# Shaping a minibinder for UPF0102 protein A2392_02100

The starting design is a 64-residue minibinder that lays its second helix against a helix of the target, UPF0102 protein A2392_02100 from the Parcubacteria group, and pairs a short strand with a target strand. All structures and effects on binding described here are computed rather than measured.

Target sequence: MPKKQENKKTGDLGEEIAAKYLKNKGFSIVERNYRKKWGEIDVIARLSTEISIEAGKMGKNKQIGDVSYETGERIHFVEVKSVSYETKQMLELAVSHETYRPEERVDDFKLNQIRKAVETWIIEHNWCGEIQIDVIAVRMVPREKYATVKYIPNVIAE

Starting design: LSEEEARMLDAAFEDELAAFLFGVFLLMDRNPDAGDNDETIELDEATYQEGLRAFRRARREARQ

Modelled complex:
Amino acid sequence: MPKKQENKKTGDLGEEIAAKYLKNKGFSIVERNYRKKWGEIDVIARLSTEISIEAGKMGKNKQIGDVSYETGERIHFVEVKSVSYETKQMLELAVSHETYRPEERVDDFKLNQIRKAVETWIIEHNWCGEIQIDVIAVRMVPREKYATVKYIPNVIAE
Amino acid sequence: LSEEEARMLDAAFEDELAAFLFGVFLLMDRNPDAGDNDETIELDEATYQEGLRAFRRARREARQ
């Protein structure tokens, strides 16, 4: 019973960091911890509502990377993956040994759960715009006042 | 010997996590462009201590 609930605390910390990160990148948080029996979504966000409303009325496009989007017409469904380490050395060792980084991916089972929750959200909100599933990987070393955040847009299972 | 010492250690551990979180928030507010897509967040001591003070103030006010 005295075992620490480190996974829950780590998840809570990581989600707060991820939400703040998204706000700093110009996102508005639509909803957090959207849960259904068949799946859940950690963070639901969209690019700034003020920019989106204006652009949608005028048909403006926004360039993100090499892709042009009609602004205001996309909901981002974000999965937050959080990992805590005791030291920076342990973090670096874990990252350097992995040619596969599971905290930066969504396996097929989890992606199917996310898709079911997304479909439910779309129906409940009568959403007719685009959607995107993203991952934010948060790696933390709180004792050393250190964290890393990696935003991985548009994660799609092949 | 002392149960109060054990309780203080438990509170200090919570203080470290809370201070870290609030310190990250302060750093991000002051540097809105900090933390690009693959980014490192590292707090200096001053920002960490500001976060710790903010947490302790909030806890004190919540207990009133």

Mutations are always in the binder. Each variant is made from the reference, the best design so far, and compared with it.

## Variant 1

What follows from F to E at position 13 and D to Y at position 29? F13 has no steady partner, while D29 forms a salt bridge with target K20.

Prediction: The variant is a far poorer predicted binder. It cannot be placed reliably on the target, so the removed salt bridge is only a possible cause.

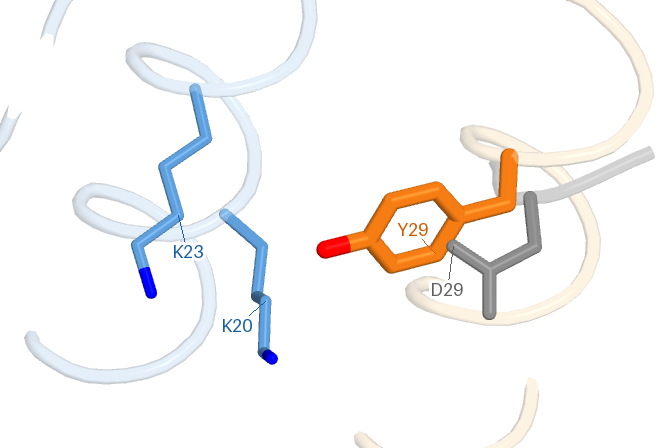
D to Y at position 29 near target K20 and K23, with the old side chain gray, the new one orange and target residues blue. Only one of the repeated predictions is pictured each time, with dashes for its possible hydrogen bonds; the text follows the consensus of the predictions, so the two can differ.

## Variant 2

How about F to E at position 25, N to D at 37 and I to T at 41? F25 rests on target E16 and K20, N37 grazes target V149 and K150, and I41 pairs with target A147.

Prediction: The calculation strongly disfavors this set and finds no dependable binding arrangement. Making two hydrophobic contact residues polar may be responsible.

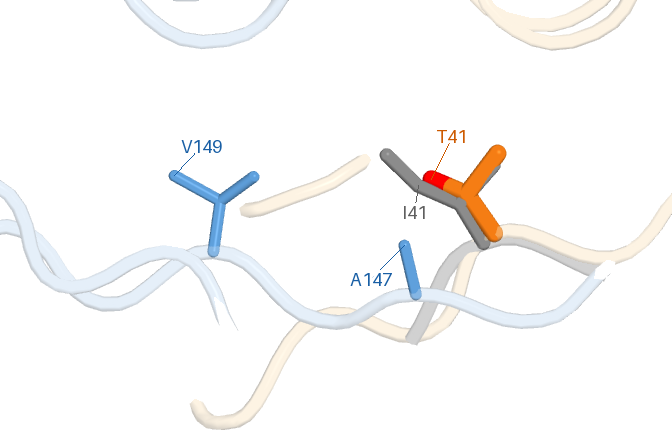
I to T at position 41, with target A147 and V149.

## Variant 3

What comes of G to S at position 35 and E to V at 39? G35 brushes target Y21 and K25, and E39 pairs its backbone with target V149.

Prediction: This is a much better predicted binder and becomes the reference. V39 keeps the pairing and meets target Y21, while S35 only skims target K25. Valine suits strands and aromatic neighbors, a plausible benefit, though neither mutation is tested alone. Elsewhere, binder E4 gains a salt bridge with target K20.

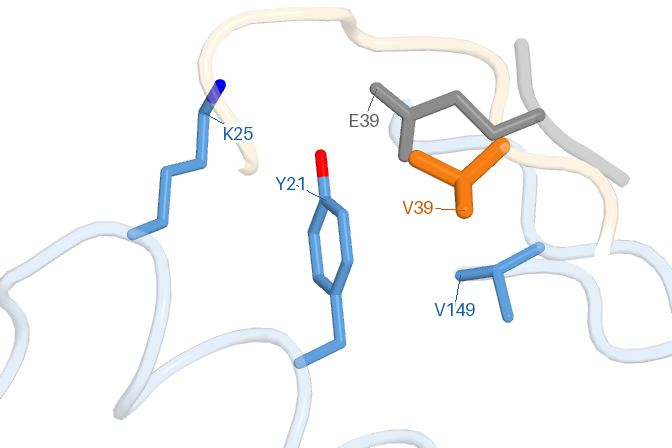
E to V at position 39, with target Y21, K25 and V149.

## Variant 4

What about F to S at position 13 and F to Y at 20? F13 now touches target K9, and F20 nestles against target P142, K145 and Y146.

Prediction: The pair is expected to hurt. Y20 keeps those neighbors, adds target M140 and hydrogen-bonds to the backbone of target Y146, but S13 has no lasting contact. Losing the ring at 13 may outweigh those gains.

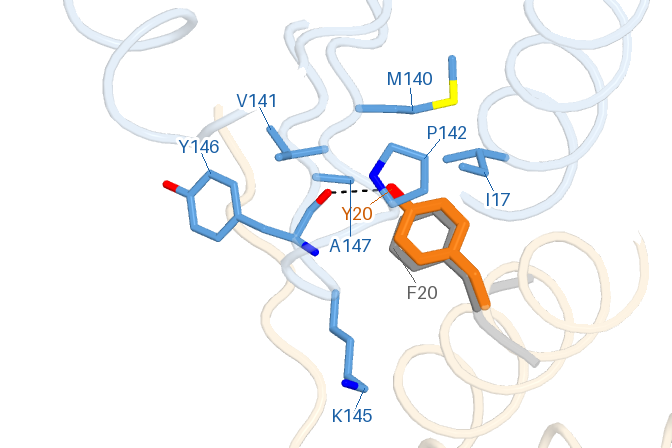
F to Y at position 20, with target M140, P142, K145 and Y146.

## Variant 5

How do D to R at position 36, E to D at 42 and Y to W at 48 fare? D36's backbone bonds to target Y21, E42 meets target K88 and Y146, and Y48 leans on target K145.

Prediction: They are predicted to destabilize the complex. All three positions keep their partners, so local contacts do not explain it, though the binder's first helix loses contacts.

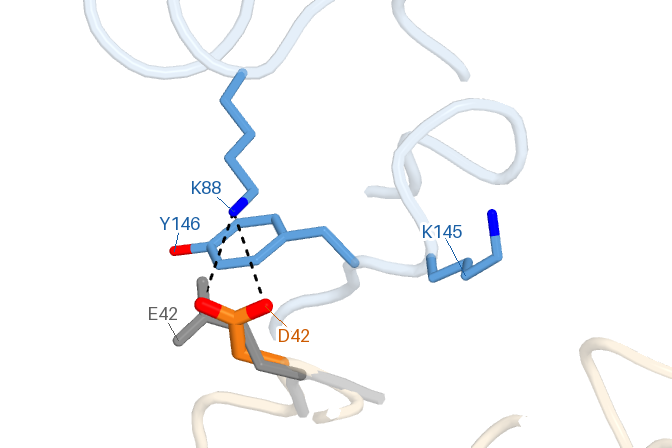
E to D at position 42, with target K88, K145 and Y146.

## Variant 6

What happens with L to I at position 21, M to R at 28 and D to L at 38? L21 touches target E16 and I17, M28 engages target K20, Y21 and N24, and D38 lies against target K150.

Prediction: Modelled binding is far poorer. I21 trades target I17 for L13, L38 keeps its neighbor, and R28 hardly reaches target K20. Arginine's positive charge may fit badly beside that lysine.

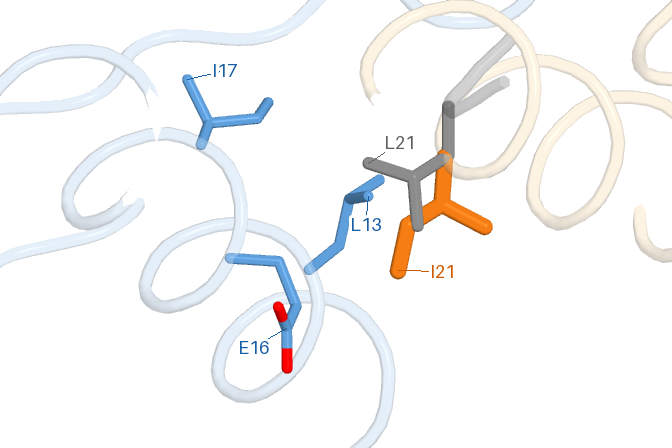
L to I at position 21, with target L13, E16 and I17.

## Variant 7

What do L to D at position 43 and Y to W at 48 do? Both original side chains press on target K145, and L43 also pairs with its backbone.

Prediction: They are expected to hurt greatly. W48 stays in contact, but D43 loses the backbone bond and nearly all its packing. Aspartate, a poor strand former, may fray the pairing.

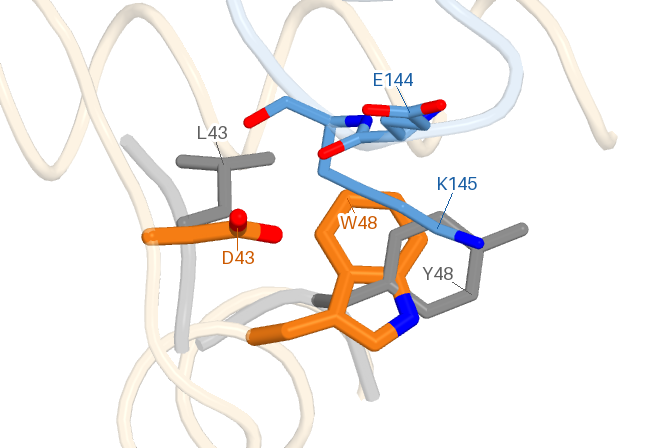
L to D at position 43 and Y to W at 48, with target E144 and K145.

## Variant 8

And F to Q at position 25 with E to Y at 42? F25 covers target E16 and K20, while E42 touches target Y146 and forms a salt bridge with target K88.

Prediction: The calculation disfavors the pair. Q25 retains only target K20, and Y42 only target Y146. Reduced packing and the missing salt bridge could both contribute.

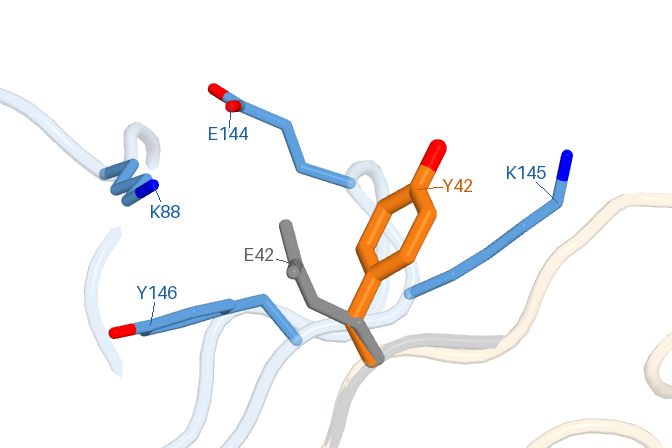
E to Y at position 42, with target K88 and Y146.

## Variant 9

What results from F to V at position 20 and A to Q at 34? F20 sits among target P142, K145 and Y146, and A34 touches target K25, bonding to it through the backbone.

Prediction: A much poorer predicted binder results. V20 reaches only target P142, and Q34 leaves target K25 for N24. Valine is probably too small to replace the ring.

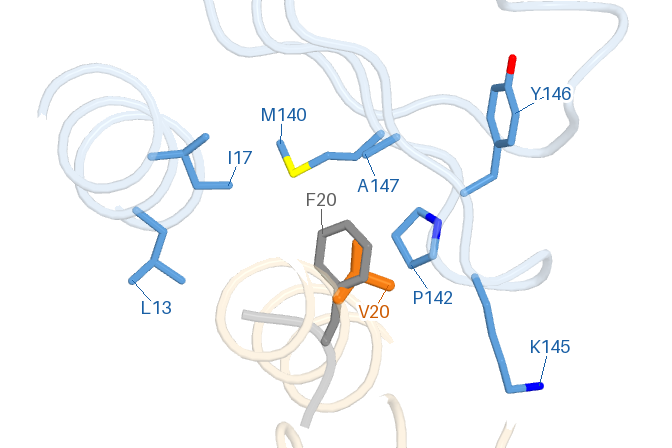
F to V at position 20, with target P142, K145 and Y146.

## Variant 10

What if P to Y at position 32 accompanies A to Q at 34? P32 lightly touches target N24, and A34 holds target K25.

Prediction: The complex is predicted to be greatly destabilized. Y32 meets target N24 and K25, hydrogen-bonding to the former's backbone, but Q34 loses its bond to target K25. The loop may depend on compact proline and alanine for its shape.

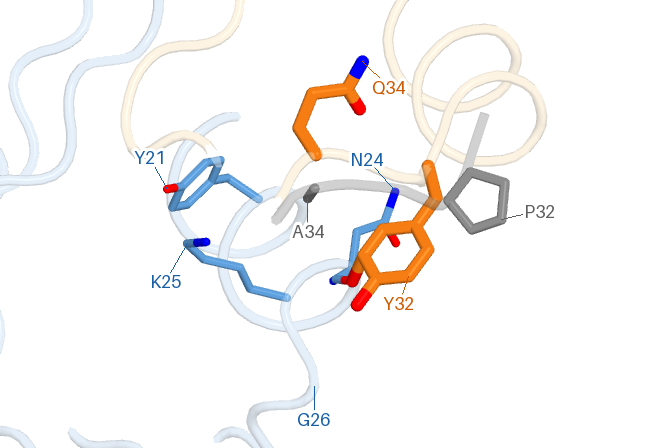
A to Q at position 34 and P to Y at 32, with target N24 and K25.

## Variant 11

How do F to V at position 20, F to D at 25 and E to K at 42 combine? F20 contacts target P142, K145 and Y146; F25 contacts target E16 and K20; E42 pairs its charge with target K88.

Prediction: The combination is strongly disfavored by the calculation. V20 nearly loses contact, D25 forms a salt bridge with target K20, and K42 exchanges target K88 for the backbone of target E144. The new polar bonds apparently cannot replace what is lost.

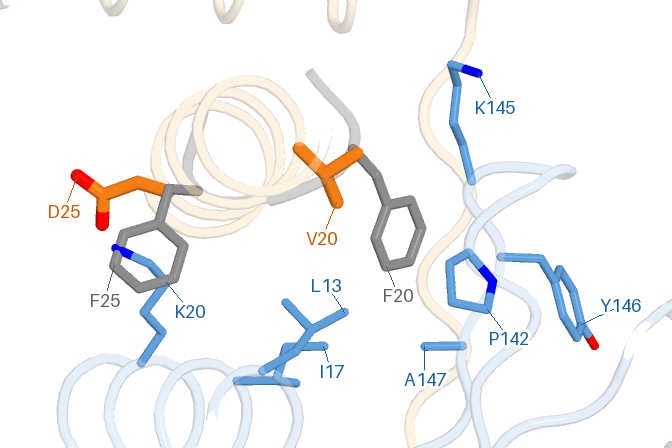
F to V at position 20 and F to D at 25, with target K20, P142 and K145.

## Variant 12

What about F to M at position 20 and F to Q at 25? These replace the same rings, one beside target P142, K145 and Y146, the other over target E16 and K20.

Prediction: The mutations are expected to hurt badly. M20 swaps target K145 for A147, while Q25 hydrogen-bonds to target K20 but leaves E16. Flexible chains may cover these surfaces less well than flat rings.

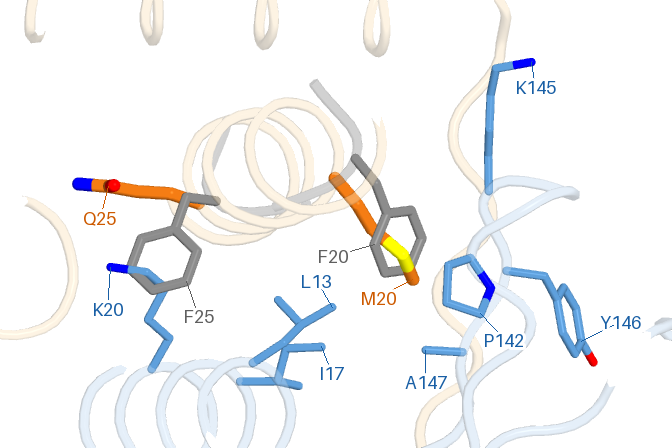
F to M at position 20 and F to Q at 25, with target K20, P142, Y146 and A147.

## Variant 13

What follows from R to K at position 7 and D to W at 36? R7 lies against the like-charged target R32, and D36's backbone bonds to target Y21.

Prediction: This variant is a far poorer predicted binder. K7 has no steady partner, W36 keeps the backbone bond, and binder N37 stops resting on target Y151. Bulky tryptophan might disturb the loop, but the contacts leave the cause unclear.

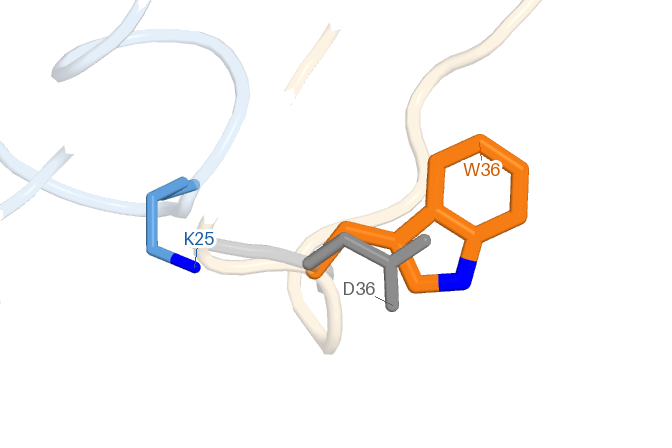
D to W at position 36, with target K25.

## Variant 14

How do E to D at position 14, A to G at 18 and S to T at 35 fare? E14 forms a salt bridge with target K9, A18 has no regular partner, and S35 skims target K25.

Prediction: The calculation favors this variant, which becomes the reference. T35 settles against target N24 and K25, bonding to the latter through its backbone, while D14 and G18 make no lasting contact. Threonine's extra methyl may help seat the loop, though its effect is not isolated. Binder E4 loses target K20, and V39 loses target Y21.

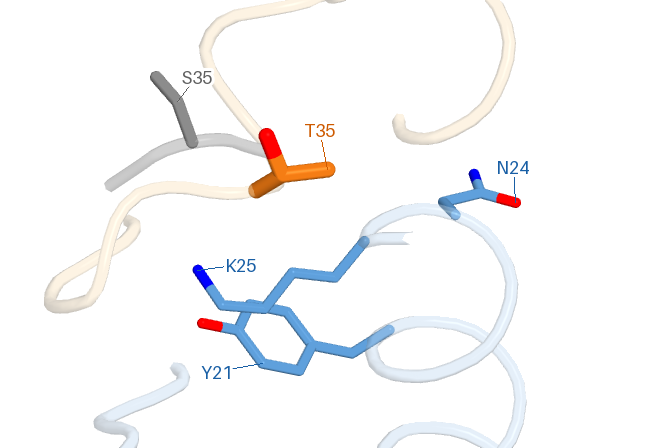
S to T at position 35, with target Y21, N24 and K25.

## Variant 15

What happens with N to Y at position 37, L to E at 43 and E to D at 45? N37 hydrogen-bonds to target K25 and Y151. Target K145 pairs with L43's backbone and E45's charge.

Prediction: They are predicted to destabilize the complex severely. The binder shifts, Y37 moves to target Y21 and V149, and T35 and D45 disengage. E43 forms a salt bridge with target K145 but loses the backbone pairing, suggesting disruption at both ends of the strand.

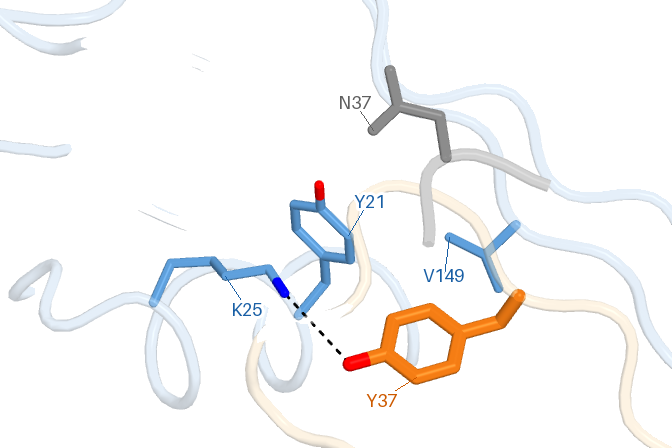
N to Y at position 37, with target Y21, K25 and V149 and the old binder overlaid on the new pose.

## Variant 16

What about E to P at position 5, F to Y at 20 and Y to E at 48? E5 has no steady contact, F20 lies among target L13, M140, P142, K145 and Y146, and Y48 touches target K145.

Prediction: Predicted binding is essentially unchanged. Y20 bonds to the backbone of target Y146 but leaves target L13. Target K145 gains salt bridges with binder E48 and E16 while losing binder E45. Gains and losses may cancel, and the reference stays.

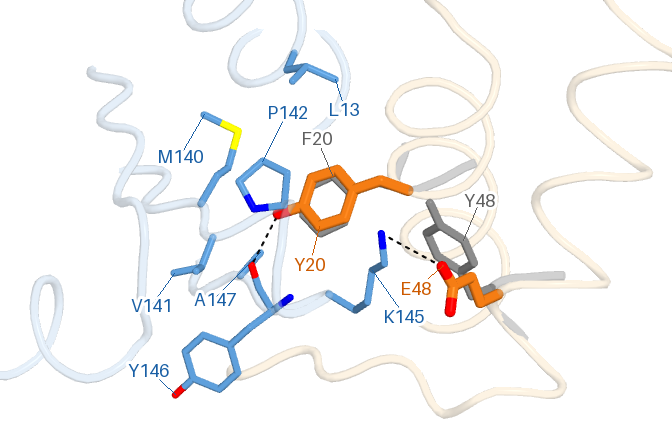
F to Y at position 20 and Y to E at 48, with target M140, P142, K145 and Y146.

## Variant 17

What comes of D to Q at position 29, T to I at 40 and I to L at 41? D29 bonds with target K20 and N24, T40 touches target Y146, and I41 pairs with target A147.

Prediction: The set is expected to hurt. I40 and L41 preserve their contacts, whereas Q29 loses both a salt bridge and a hydrogen bond. The missing negative charge is a plausible cause.

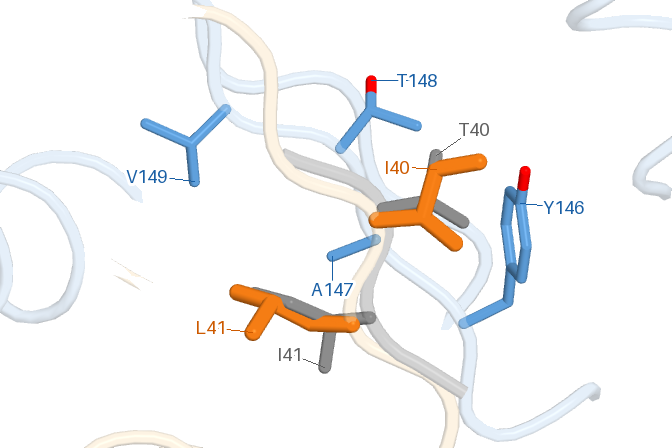
I to L at position 41 and T to I at 40, with target Y146 and A147.

## Variant 18

How about L to V at position 21, F to R at 25 and L to I at 43? L21 spans target L13, E16 and I17, F25 covers target E16 and K20, and L43 lies along target K145.

Prediction: The result is a poorer predicted binder. V21 reaches only target L13, R25 just brushes target K20, and I43 keeps only its backbone bond. Thinner packing probably accounts for the decline.

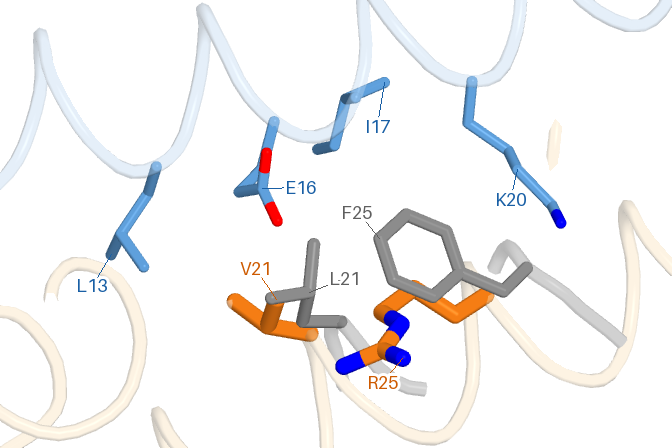
L to V at position 21 and F to R at 25, with target L13, E16, I17 and K20.

## Variant 19

What do M to H at position 28 and N to M at 37 do? M28 engages target K20, Y21 and N24, and N37 hydrogen-bonds to target K25 and Y151.

Prediction: The calculation rates them about neutral, so the reference stays. H28 rests on target K20 and N24, while M37 touches target Y151 and bonds through its backbone to target Y21. New backbone bonds from binder N31 and D36 may offset T35's lost contacts.

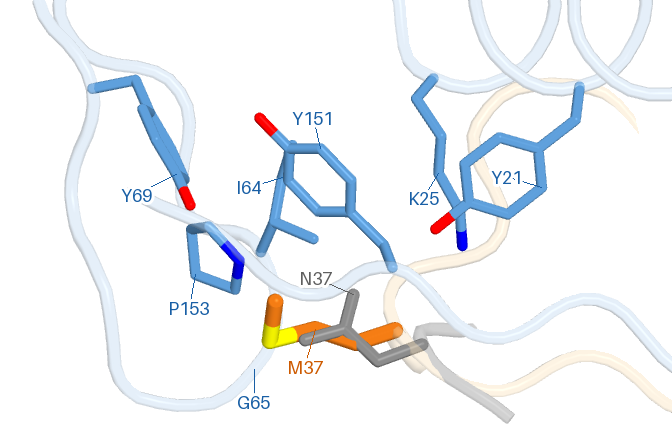
N to M at position 37, with target Y21, K25 and Y151.

## What does this target want from a binder?

The best design is variant 14, a far better predicted binder than the start. It carries D14, G18, T35 and V39, and its interface is modelled with confidence.

Final design: LSEEEARMLDAAFDDELGAFLFGVFLLMDRNPDATDNDVTIELDEATYQEGLRAFRRARREARQ

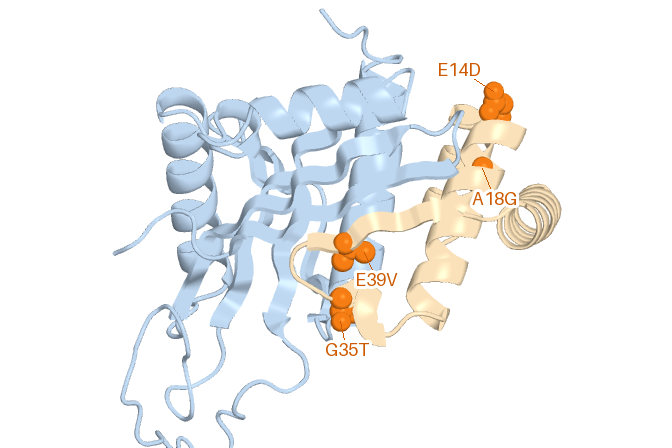
The final complex, with the target pale blue, the binder pale orange and side chains that differ from the start as orange spheres.

Because mutations come in groups, preferences at single positions are inferences. On the binder's second helix, the predictions favor an aromatic ring at 20 beside target P142 and Y146, with leucine at 21 and phenylalanine at 25 against the target helix. Near target K20, they favor aspartate at 29 and methionine, or perhaps histidine, at 28.

In the binder's loop, they favor compact residues at 32, 34 and 36, with threonine at 35 against target N24 and K25. Along its strand, they favor hydrophobic V39, I41 and L43, whose backbones pair with target V149, A147 and K145, and glutamate at 42 facing target K88.

The predictions argue against shrinking position 20, placing polar or charged residues at 25, putting arginine at 28, crowding the loop at 34 or 36, and introducing an acid at 43.